How do you cover a greasy patch of methionine and phenylalanine side chains without stranding the charged and polar groups around it? That is the problem posed by this site on a bacterial tetratricopeptide repeat protein, which a 66-residue minibinder approaches with two helices and the loop between them.

Target sequence: MSVAELYETGFQARCDGKYGYAKMMFESILGQEPNHADAQWQMGLIQGFEGDFDGSIATLQKVVDANPAHIHARYDLGMTQMMLGMDEEACAHFHEVLRQDPSHEKAKQQIAYCG

Starting binder: MYEQLAKLLVEFFEDNGLPFDPETLKIMAKEILKRRLGKDVSDDDVEEFLEIIEKEVEKVKKEKKR

Co-folded model of the target and the binder:
């Protein structure tokens, strides 16, 4: 399967709650393209869905560090941190999302709760 | 606090196109509470949070049916 086919299959599996199968697809991508930002992003999300929030944050942080313009990963990192009470870190990410995309509706909503 | 956290969690699910799978919600809810309240989170605390999450899920489902 191509990387595009692997990604689509993994994304659909994740949306269906089939995290084991989704991880197999994204790991296959990362075996071919170790720096594939979207596959890394999805792996980070799945870590959180399985209860490994520390792993999720670490993975998503790597995605945004290597790919500063990856808005989806940065927003999801901020949401994960906000749920865990890491308000300073989360709000810094939401501000950066808005700096890059001032029309980002969801980040605007989240910043209203940043003290 | 639980209402605001429930809104965050439910919004996170919607943003990522996730079904409101009870198993995933329970896993994440339990870990969120452990992190926010410390390791001595009771089963009653988790159940209270889950009830509020379920109410928020039902609100979102109602809004989508409109």
């Amino acid at each position: 399967m191509s990387v595009a086919e692997l990604y689509e299959t993994g994304f659909q599996a994740r949306c269906d709650g089939k995290y084991g199968y989704a991880k197999m697809m994204f790991e296959s991508i990362l075996g071919q393209e170790p720096n594939h930002a979207d596959a890394q992003w999805q792996m980070g999300l799945i870590q959180g869905f399985e209860g490994d929030f520390d792993g999720s944050i670490a993975t998503l942080q790597k995605v945004v560090d290597a790919n500063p313009a990856h808005i989806h990963a940065r927003y999801d990192l901020g949401m994960t941190q906000m749920m865990l009470g890491m308000d300073e870190e989360a709000c810094a990410h939401f501000h950066e999302v808005l700096r890059q995309d001032p029309s980002h509706e969801k980040a605007k909503q989240q910043i209203a709760y940043c003290g | 606090m639980y209402e605001q956290l429930a809104k965050l969690l439910v919004e996170f699910f919607e943003d990522n196109g996730l079904p409101f799978d009870p198993e995933t919600l329970k896993i994440m809810a339990k870990e969120i509470l452990k992190r926010r309240l410390g390791k001595d989170v009771s089963d009653d605390d988790v159940e209270e949070f889950l009830e509020i999450i379920e109410k928020e899920v039902e609100k979102v489902k109602k809004e989508k049916k409109r």

The binder's first helix lays Leu8 and Phe12 against the target's Met79 and Met83, while its second brings Met28 and Ile32 to the target's Phe53. All structures and binding outcomes here are computed, and none has been measured. Each trial mutates the running best binder and is compared with it.

## Trial 1: N16W and M28L

Problem: If the binder carried N16W and M28L, would binding get stronger?

Solution: No, it is predicted to weaken greatly. In the first helix, Trp16 keeps asparagine's backbone hydrogen bond to target Arg14 and adds contacts with target Trp41, Leu45, Phe49 and Asp76. But Leu28 loses target Gly48, and binder Asp15 and Thr24 lose hydrogen bonds. The bulky ring may gain its contacts by displacing the rest of the interface.

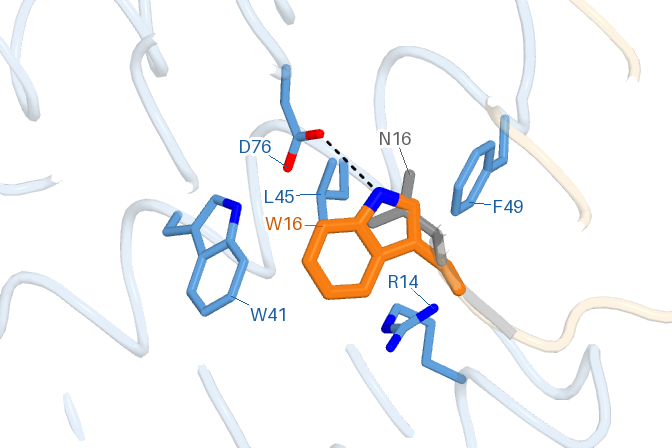
N16W near target Arg14, Trp41, Leu45, Phe49 and Asp76, with the old side chain gray, the new one orange and target residues blue. Each close-up shows one of several predicted models, with close polar atoms joined by dashes; the text follows the consensus of the predictions, so the two can differ.

## Trial 2: L8F and R36E

Problem: Is the L8F, R36E variant predicted to strengthen or weaken binding?

Solution: It is predicted to weaken it. Phe8 reaches target Tyr113 but gives up leucine's contact with Met83. In the second helix, Arg36 hydrogen-bonds to the target backbone at Met82 and Met83 and rests against Leu84; the shorter Glu36 manages only a bond to the Gly85 backbone.

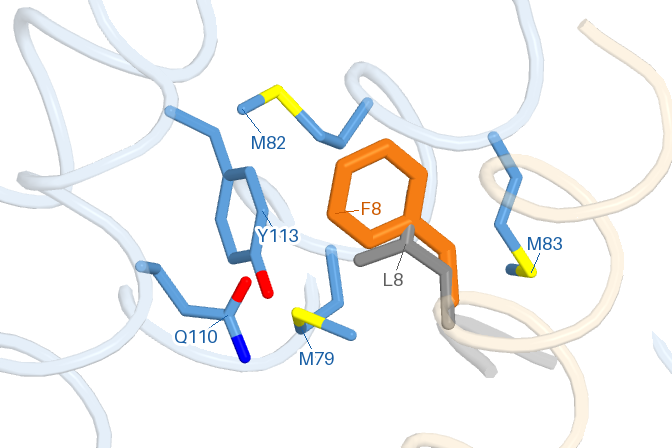
L8F beside target Met79, Met82, Met83 and Tyr113.

## Trial 3: E11L and E31D

Problem: Do E11L and E31D improve complementarity at the interface?

Solution: No, predicted binding worsens. Leu11 trades glutamate's hydrogen bond to target Gln110 for nonpolar contact with Met79, possibly a poor exchange. Asp31 meets target Gly51 and Phe53, just as Glu31 does.

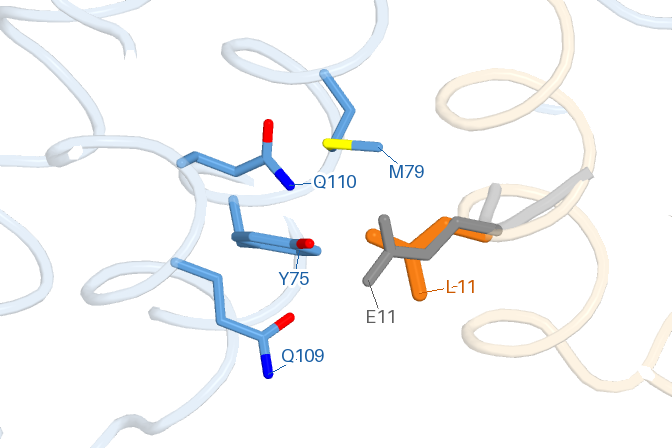
E11L with target Tyr75, Met79 and Gln110.

## Trial 4: P19K and S42T

Problem: How do P19K and S42T change binding?

Solution: They boost predicted binding, and both join the running best. The loop's Pro19 only grazes the target, whereas Lys19 makes a backbone-to-backbone hydrogen bond with target Cys15 and bonds to the backbone of Asp16. Proline lacks an amide hydrogen, so replacing it may let the loop pair up. Binder Asn16 also gains a bond to target Asp76. Position 42 has no lasting target contact before or after, though the mutations are not tested separately.

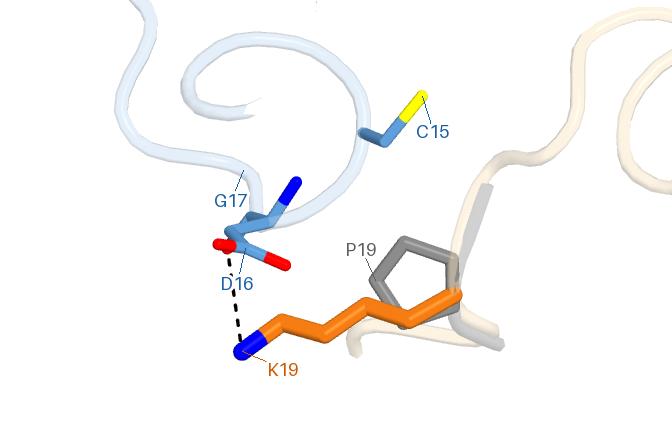
P19K alongside target Cys15, Asp16 and Gly17.

## Trial 5: G17R and I32N

Problem: Before G17R and I32N go on the order sheet, do they hurt binding?

Solution: Yes, predicted binding suffers badly. Ile32 lies against target Phe53 and Met83; Asn32 bonds to the Met83 backbone but abandons the ring, suggesting that this spot prefers hydrocarbon. In the loop, Arg17 makes little contact, like the glycine it replaces, and may restrict the turn.

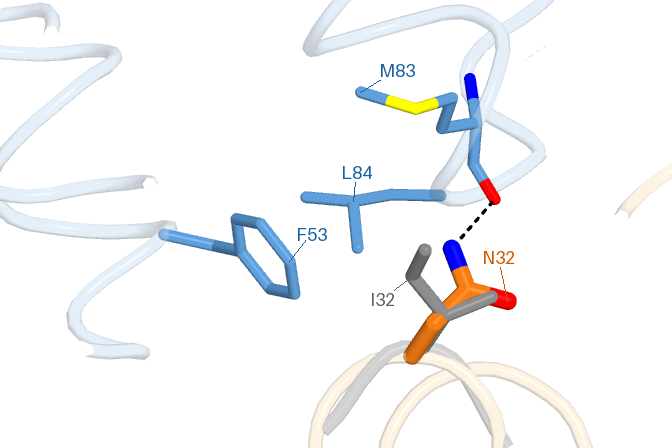
I32N near target Phe53, Met83 and Leu84.

## Trial 6: L8I and L9A

Problem: Would the binder hold on more strongly with L8I and L9A?

Solution: No, its modelled grip is far weaker. Both leucines lean on target Met83. Ile8 retains only target Met79 and Met82, and little Ala9 scarcely reaches Met83, so the pair probably leaves that methionine poorly covered.

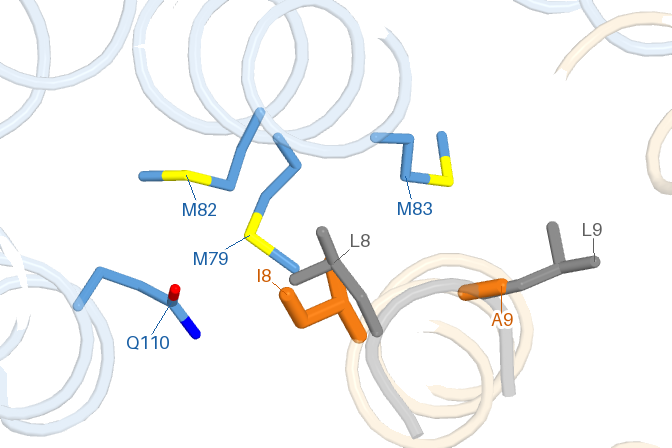
L8I and L9A with target Met79, Met82 and Met83.

## Trial 7: L18Y and K19V

Problem: Are L18Y and K19V predicted to strengthen or weaken binding?

Solution: The prediction is weaker binding. Tyr18 contacts target Cys15 in place of leucine's partner, Phe49. Val19 loses lysine's hydrogen bonds to target Cys15 and Asp16. Valine has an amide hydrogen too, so merely avoiding proline seems insufficient to form them.

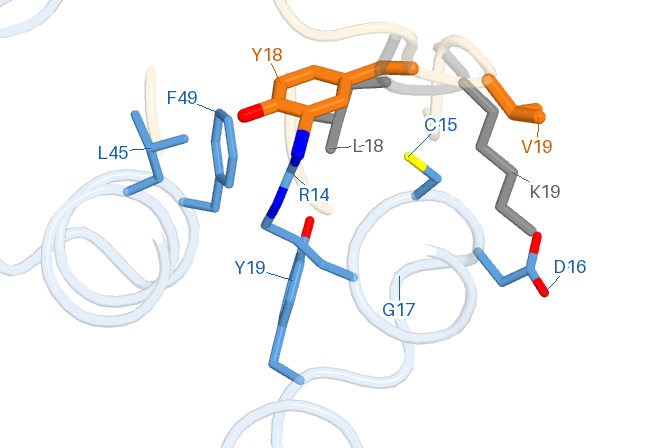
L18Y and K19V beside target Cys15, Asp16 and Phe49.

## Trial 8: E11Y and N16E

Problem: Do E11Y and N16E make the surfaces a better match?

Solution: No, computed binding worsens. Tyr11 forfeits the hydrogen bond to target Gln110. Glu16 replaces asparagine's bond to target Asp76 with a negative charge close to that carboxylate, where repulsion is likely.

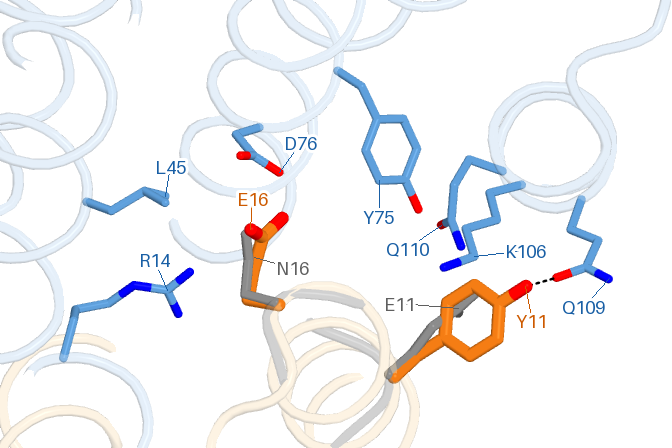
N16E and E11Y with target Arg14, Asp76, Gln109 and Gln110.

## Trial 9: Q4R and L18Q

Problem: What do Q4R and L18Q do to binding?

Solution: They boost it in the prediction, and both are carried forward. Gln18 keeps leucine's contact with target Phe49, adds Cys15, and hydrogen-bonds to target Tyr19 and to both the backbone and side chain of Arg14. An amide can donate and accept, which seems to suit this polar edge. In the first helix, Arg4 reaches target Tyr113, where Gln4 has no stable partner. Either mutation could contribute, and the gain comes despite binder Asp15 losing its bond to target Tyr75.

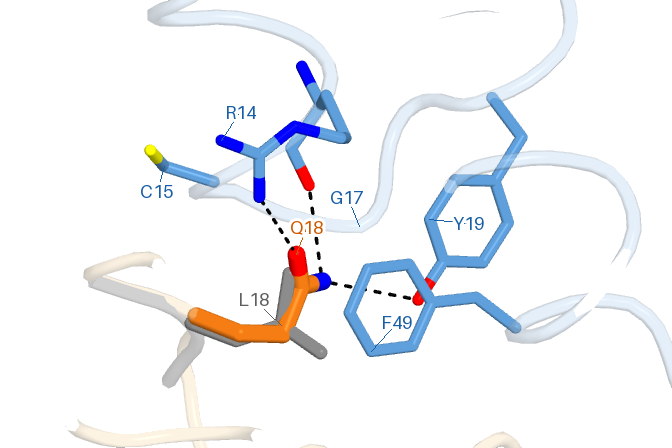
L18Q among target Arg14, Cys15, Tyr19 and Phe49.

## Trial 10: L5I and E31A

Problem: Would ordering L5I with E31A cost any binding?

Solution: No, the pair is predicted to be essentially neutral, and the running best stays. Ile5 largely withdraws from target Met83, while Ala31 keeps glutamate's contacts with target Gly51 and Phe53. The charge at binder position 31 appears dispensable.

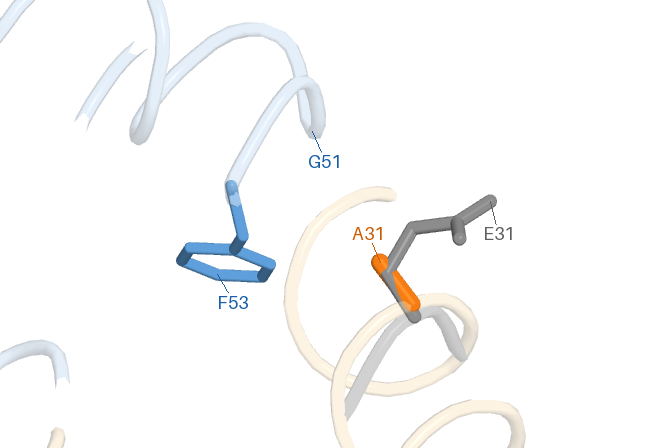
E31A next to target Gly51 and Phe53.

## Trial 11: N16H and I27T

Problem: If the binder carried N16H and I27T, would it bind more tightly?

Solution: No, expected binding stays about the same, and neither is kept. His16 preserves asparagine's hydrogen bonds to target Arg14 and Asp76 and its contact with Leu45. Binder position 27, in the second helix, only skims the target with either side chain.

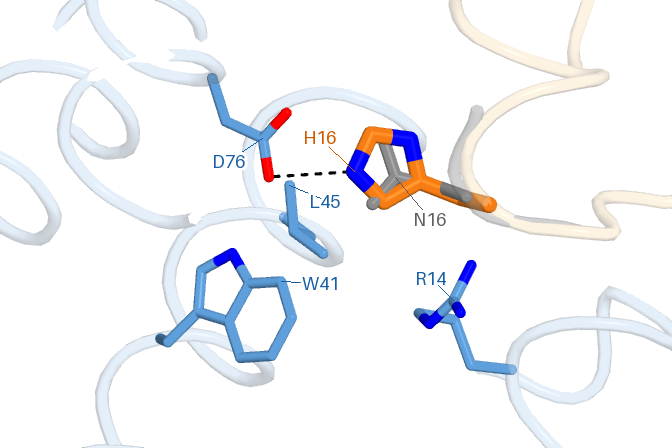
N16H with target Arg14, Trp41, Leu45 and Asp76.

## Trial 12: L5I and N16H

Problem: Is the L5I, N16H variant predicted to bind more strongly or more weakly?

Solution: Neither; predicted binding is about level, so the running best stands. Ile5 again eases off target Met83, and His16 again bonds to target Asp76. Histidine's ring can plausibly donate a hydrogen bond much as asparagine's amide does.

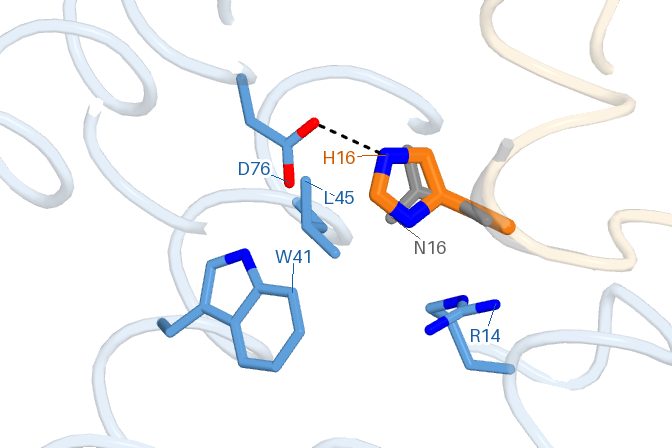
N16H near target Arg14, Leu45 and Asp76.

## Trial 13: N16H and R35I

Problem: Do N16H and R35I improve the fit to the target?

Solution: No, modelled binding is essentially unchanged, and the pair is set aside. His16 retains asparagine's partners. Ile35 loses arginine's salt bridge to target Asp54 but keeps Leu84 and adds Phe53, so nonpolar contact may offset the lost charge pair.

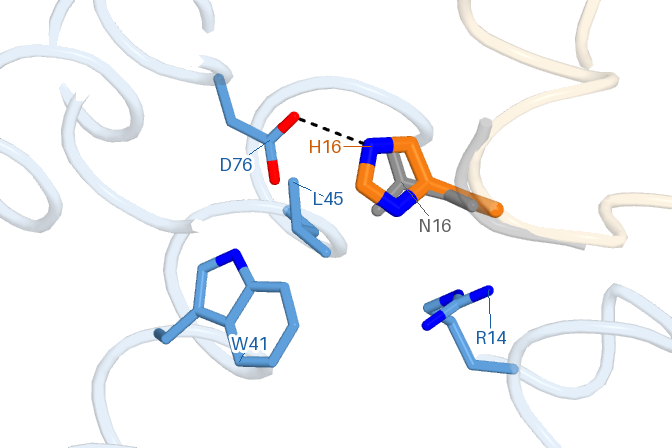
N16H beside target Trp41, Leu45 and Asp76.

## Trial 14: F13A and N16H

Problem: Briefly, how do F13A and N16H affect binding?

Solution: They erode predicted binding. In the running best, Phe13 extends from the first helix to target Phe49, which alanine can hardly reach. His16 keeps its usual contacts and appears in the neutral pairs above, so the missing ring is the likelier cause, although F13A is not tried alone.

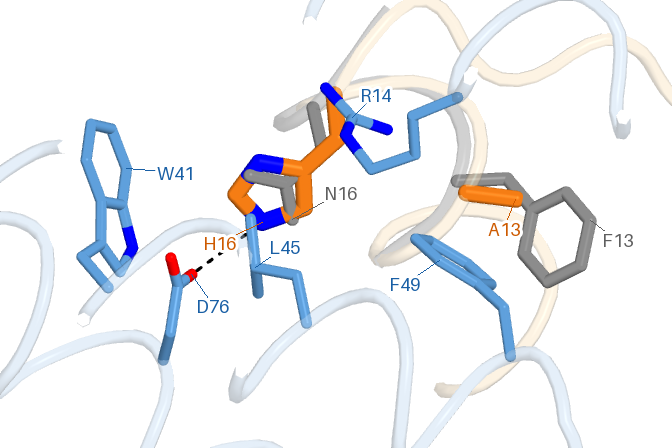
N16H and F13A with target Leu45, Phe49 and Asp76.

## Trial 15: N16G and I32E

Problem: Before N16G and I32E are ordered, do they harm binding?

Solution: Yes, the predicted loss is large. Gly16 keeps the backbone bond to target Arg14 but has no side chain for Leu45 or Asp76. Glu32 loses isoleucine's contact with target Phe53 and sets a charge against Met83, where shedding water is probably costly.

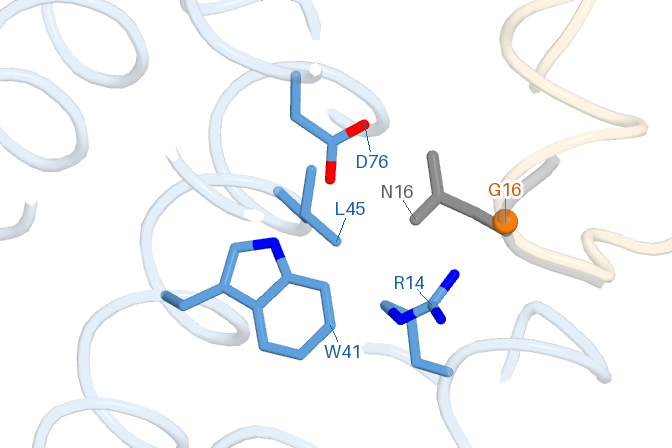
N16G near target Arg14, Leu45 and Asp76.

## Trial 16: E11I and R36P

Problem: Would E11I with R36P make binding stronger?

Solution: No, it is expected to weaken instead. Ile11 swaps the hydrogen bond to target Gln110 for contact with Met79. Pro36 loses arginine's hold on target Met82, Met83 and Leu84, and may also distort its own helix.

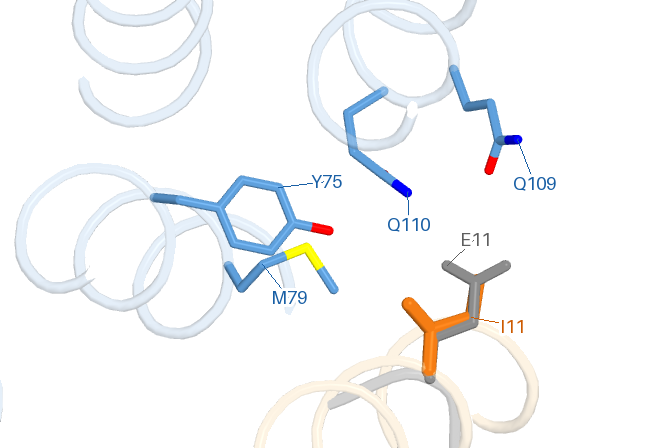
E11I beside target Tyr75, Met79 and Gln110.

## Trial 17: Q18W and R35M

Problem: Should Q18W and R35M strengthen or weaken binding?

Solution: They are predicted to weaken it sharply. Trp18 retains target Cys15, Tyr19 and Phe49 but loses glutamine's hydrogen bonds to Arg14. Met35 exchanges the salt bridge to target Asp54 for contact with Phe53. Ile35 makes that exchange in a neutral pair, which hints at trouble at position 18 without isolating it.

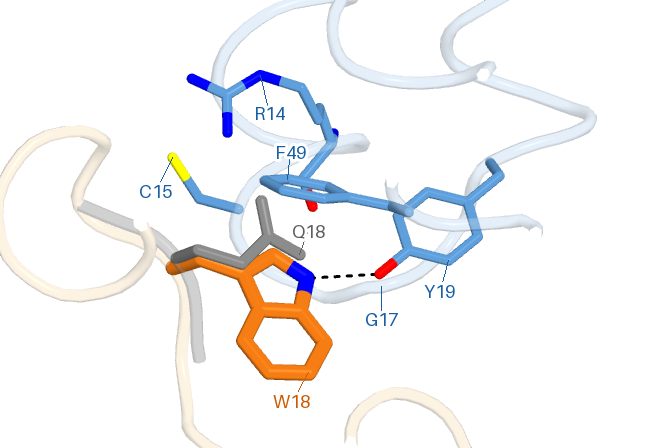
Q18W among target Arg14, Cys15, Tyr19 and Phe49.

## Trial 18: L9A and Q18N

Problem: Do L9A and Q18N improve complementarity with the target?

Solution: No, computed binding worsens. Asn18 still bonds to target Arg14 but, one carbon shorter than glutamine, loses target Tyr19 and Cys15. Ala9 gives up most of leucine's contact with target Met83. Either shortening could account for the decline.

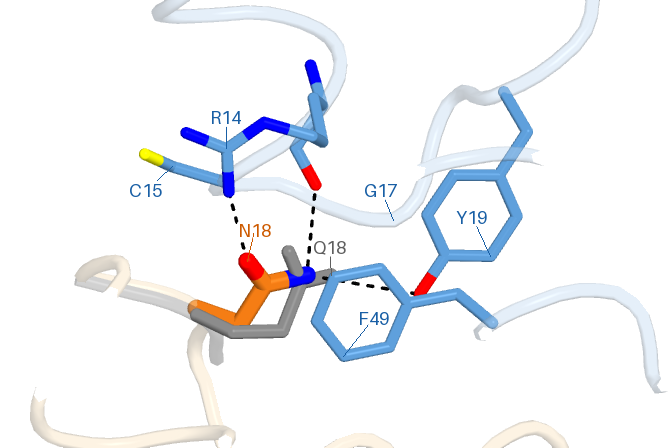
Q18N with target Arg14, Cys15, Tyr19 and Phe49.

## What this target wants

The overall best comes from trial 9. It carries Q4R, L18Q, P19K and S42T, has a confidently modelled interface, and is predicted to bind far better than the starting design.

Final binder: MYERLAKLLVEFFEDNGQKFDPETLKIMAKEILKRRLGKDVTDDDVEEFLEIIEKEVEKVKKEKKR

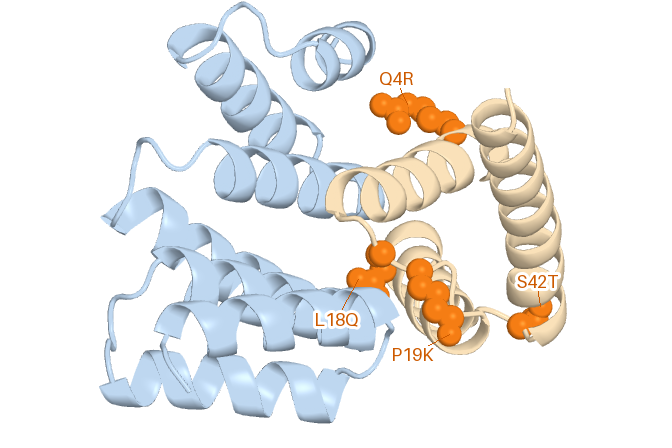
The final complex, with the target pale blue, the binder pale orange and side chains that differ from the start as orange spheres.

The predictions favor a nonpolar core: binder Leu8, Leu9 and Phe12 over the target's methionines, Phe13 and Met28 against target Phe49, and Ile32 spanning target Phe53 and Met83. Because mutations come in pairs, preferences at single positions are inferences, and the case for Phe12 rests on contacts alone.

Around that core, they favor polar groups with suitable reach. These are glutamate at binder position 11 for target Gln110, asparagine or histidine at 16 for target Asp76, glutamine at 18 for target Arg14 and Tyr19, and lysine at 19 and arginine at 36 for the target backbone. Binder positions 5, 27, 31 and 35 look more forgiving.

The predictions argue against polar or charged side chains at binder position 32, alanine at 9 or 13, and glycine or glutamate at 16. They also disfavor large aromatic rings at 16 and 18, where smaller side chains that meet the target's hydrogen-bonding groups fare better.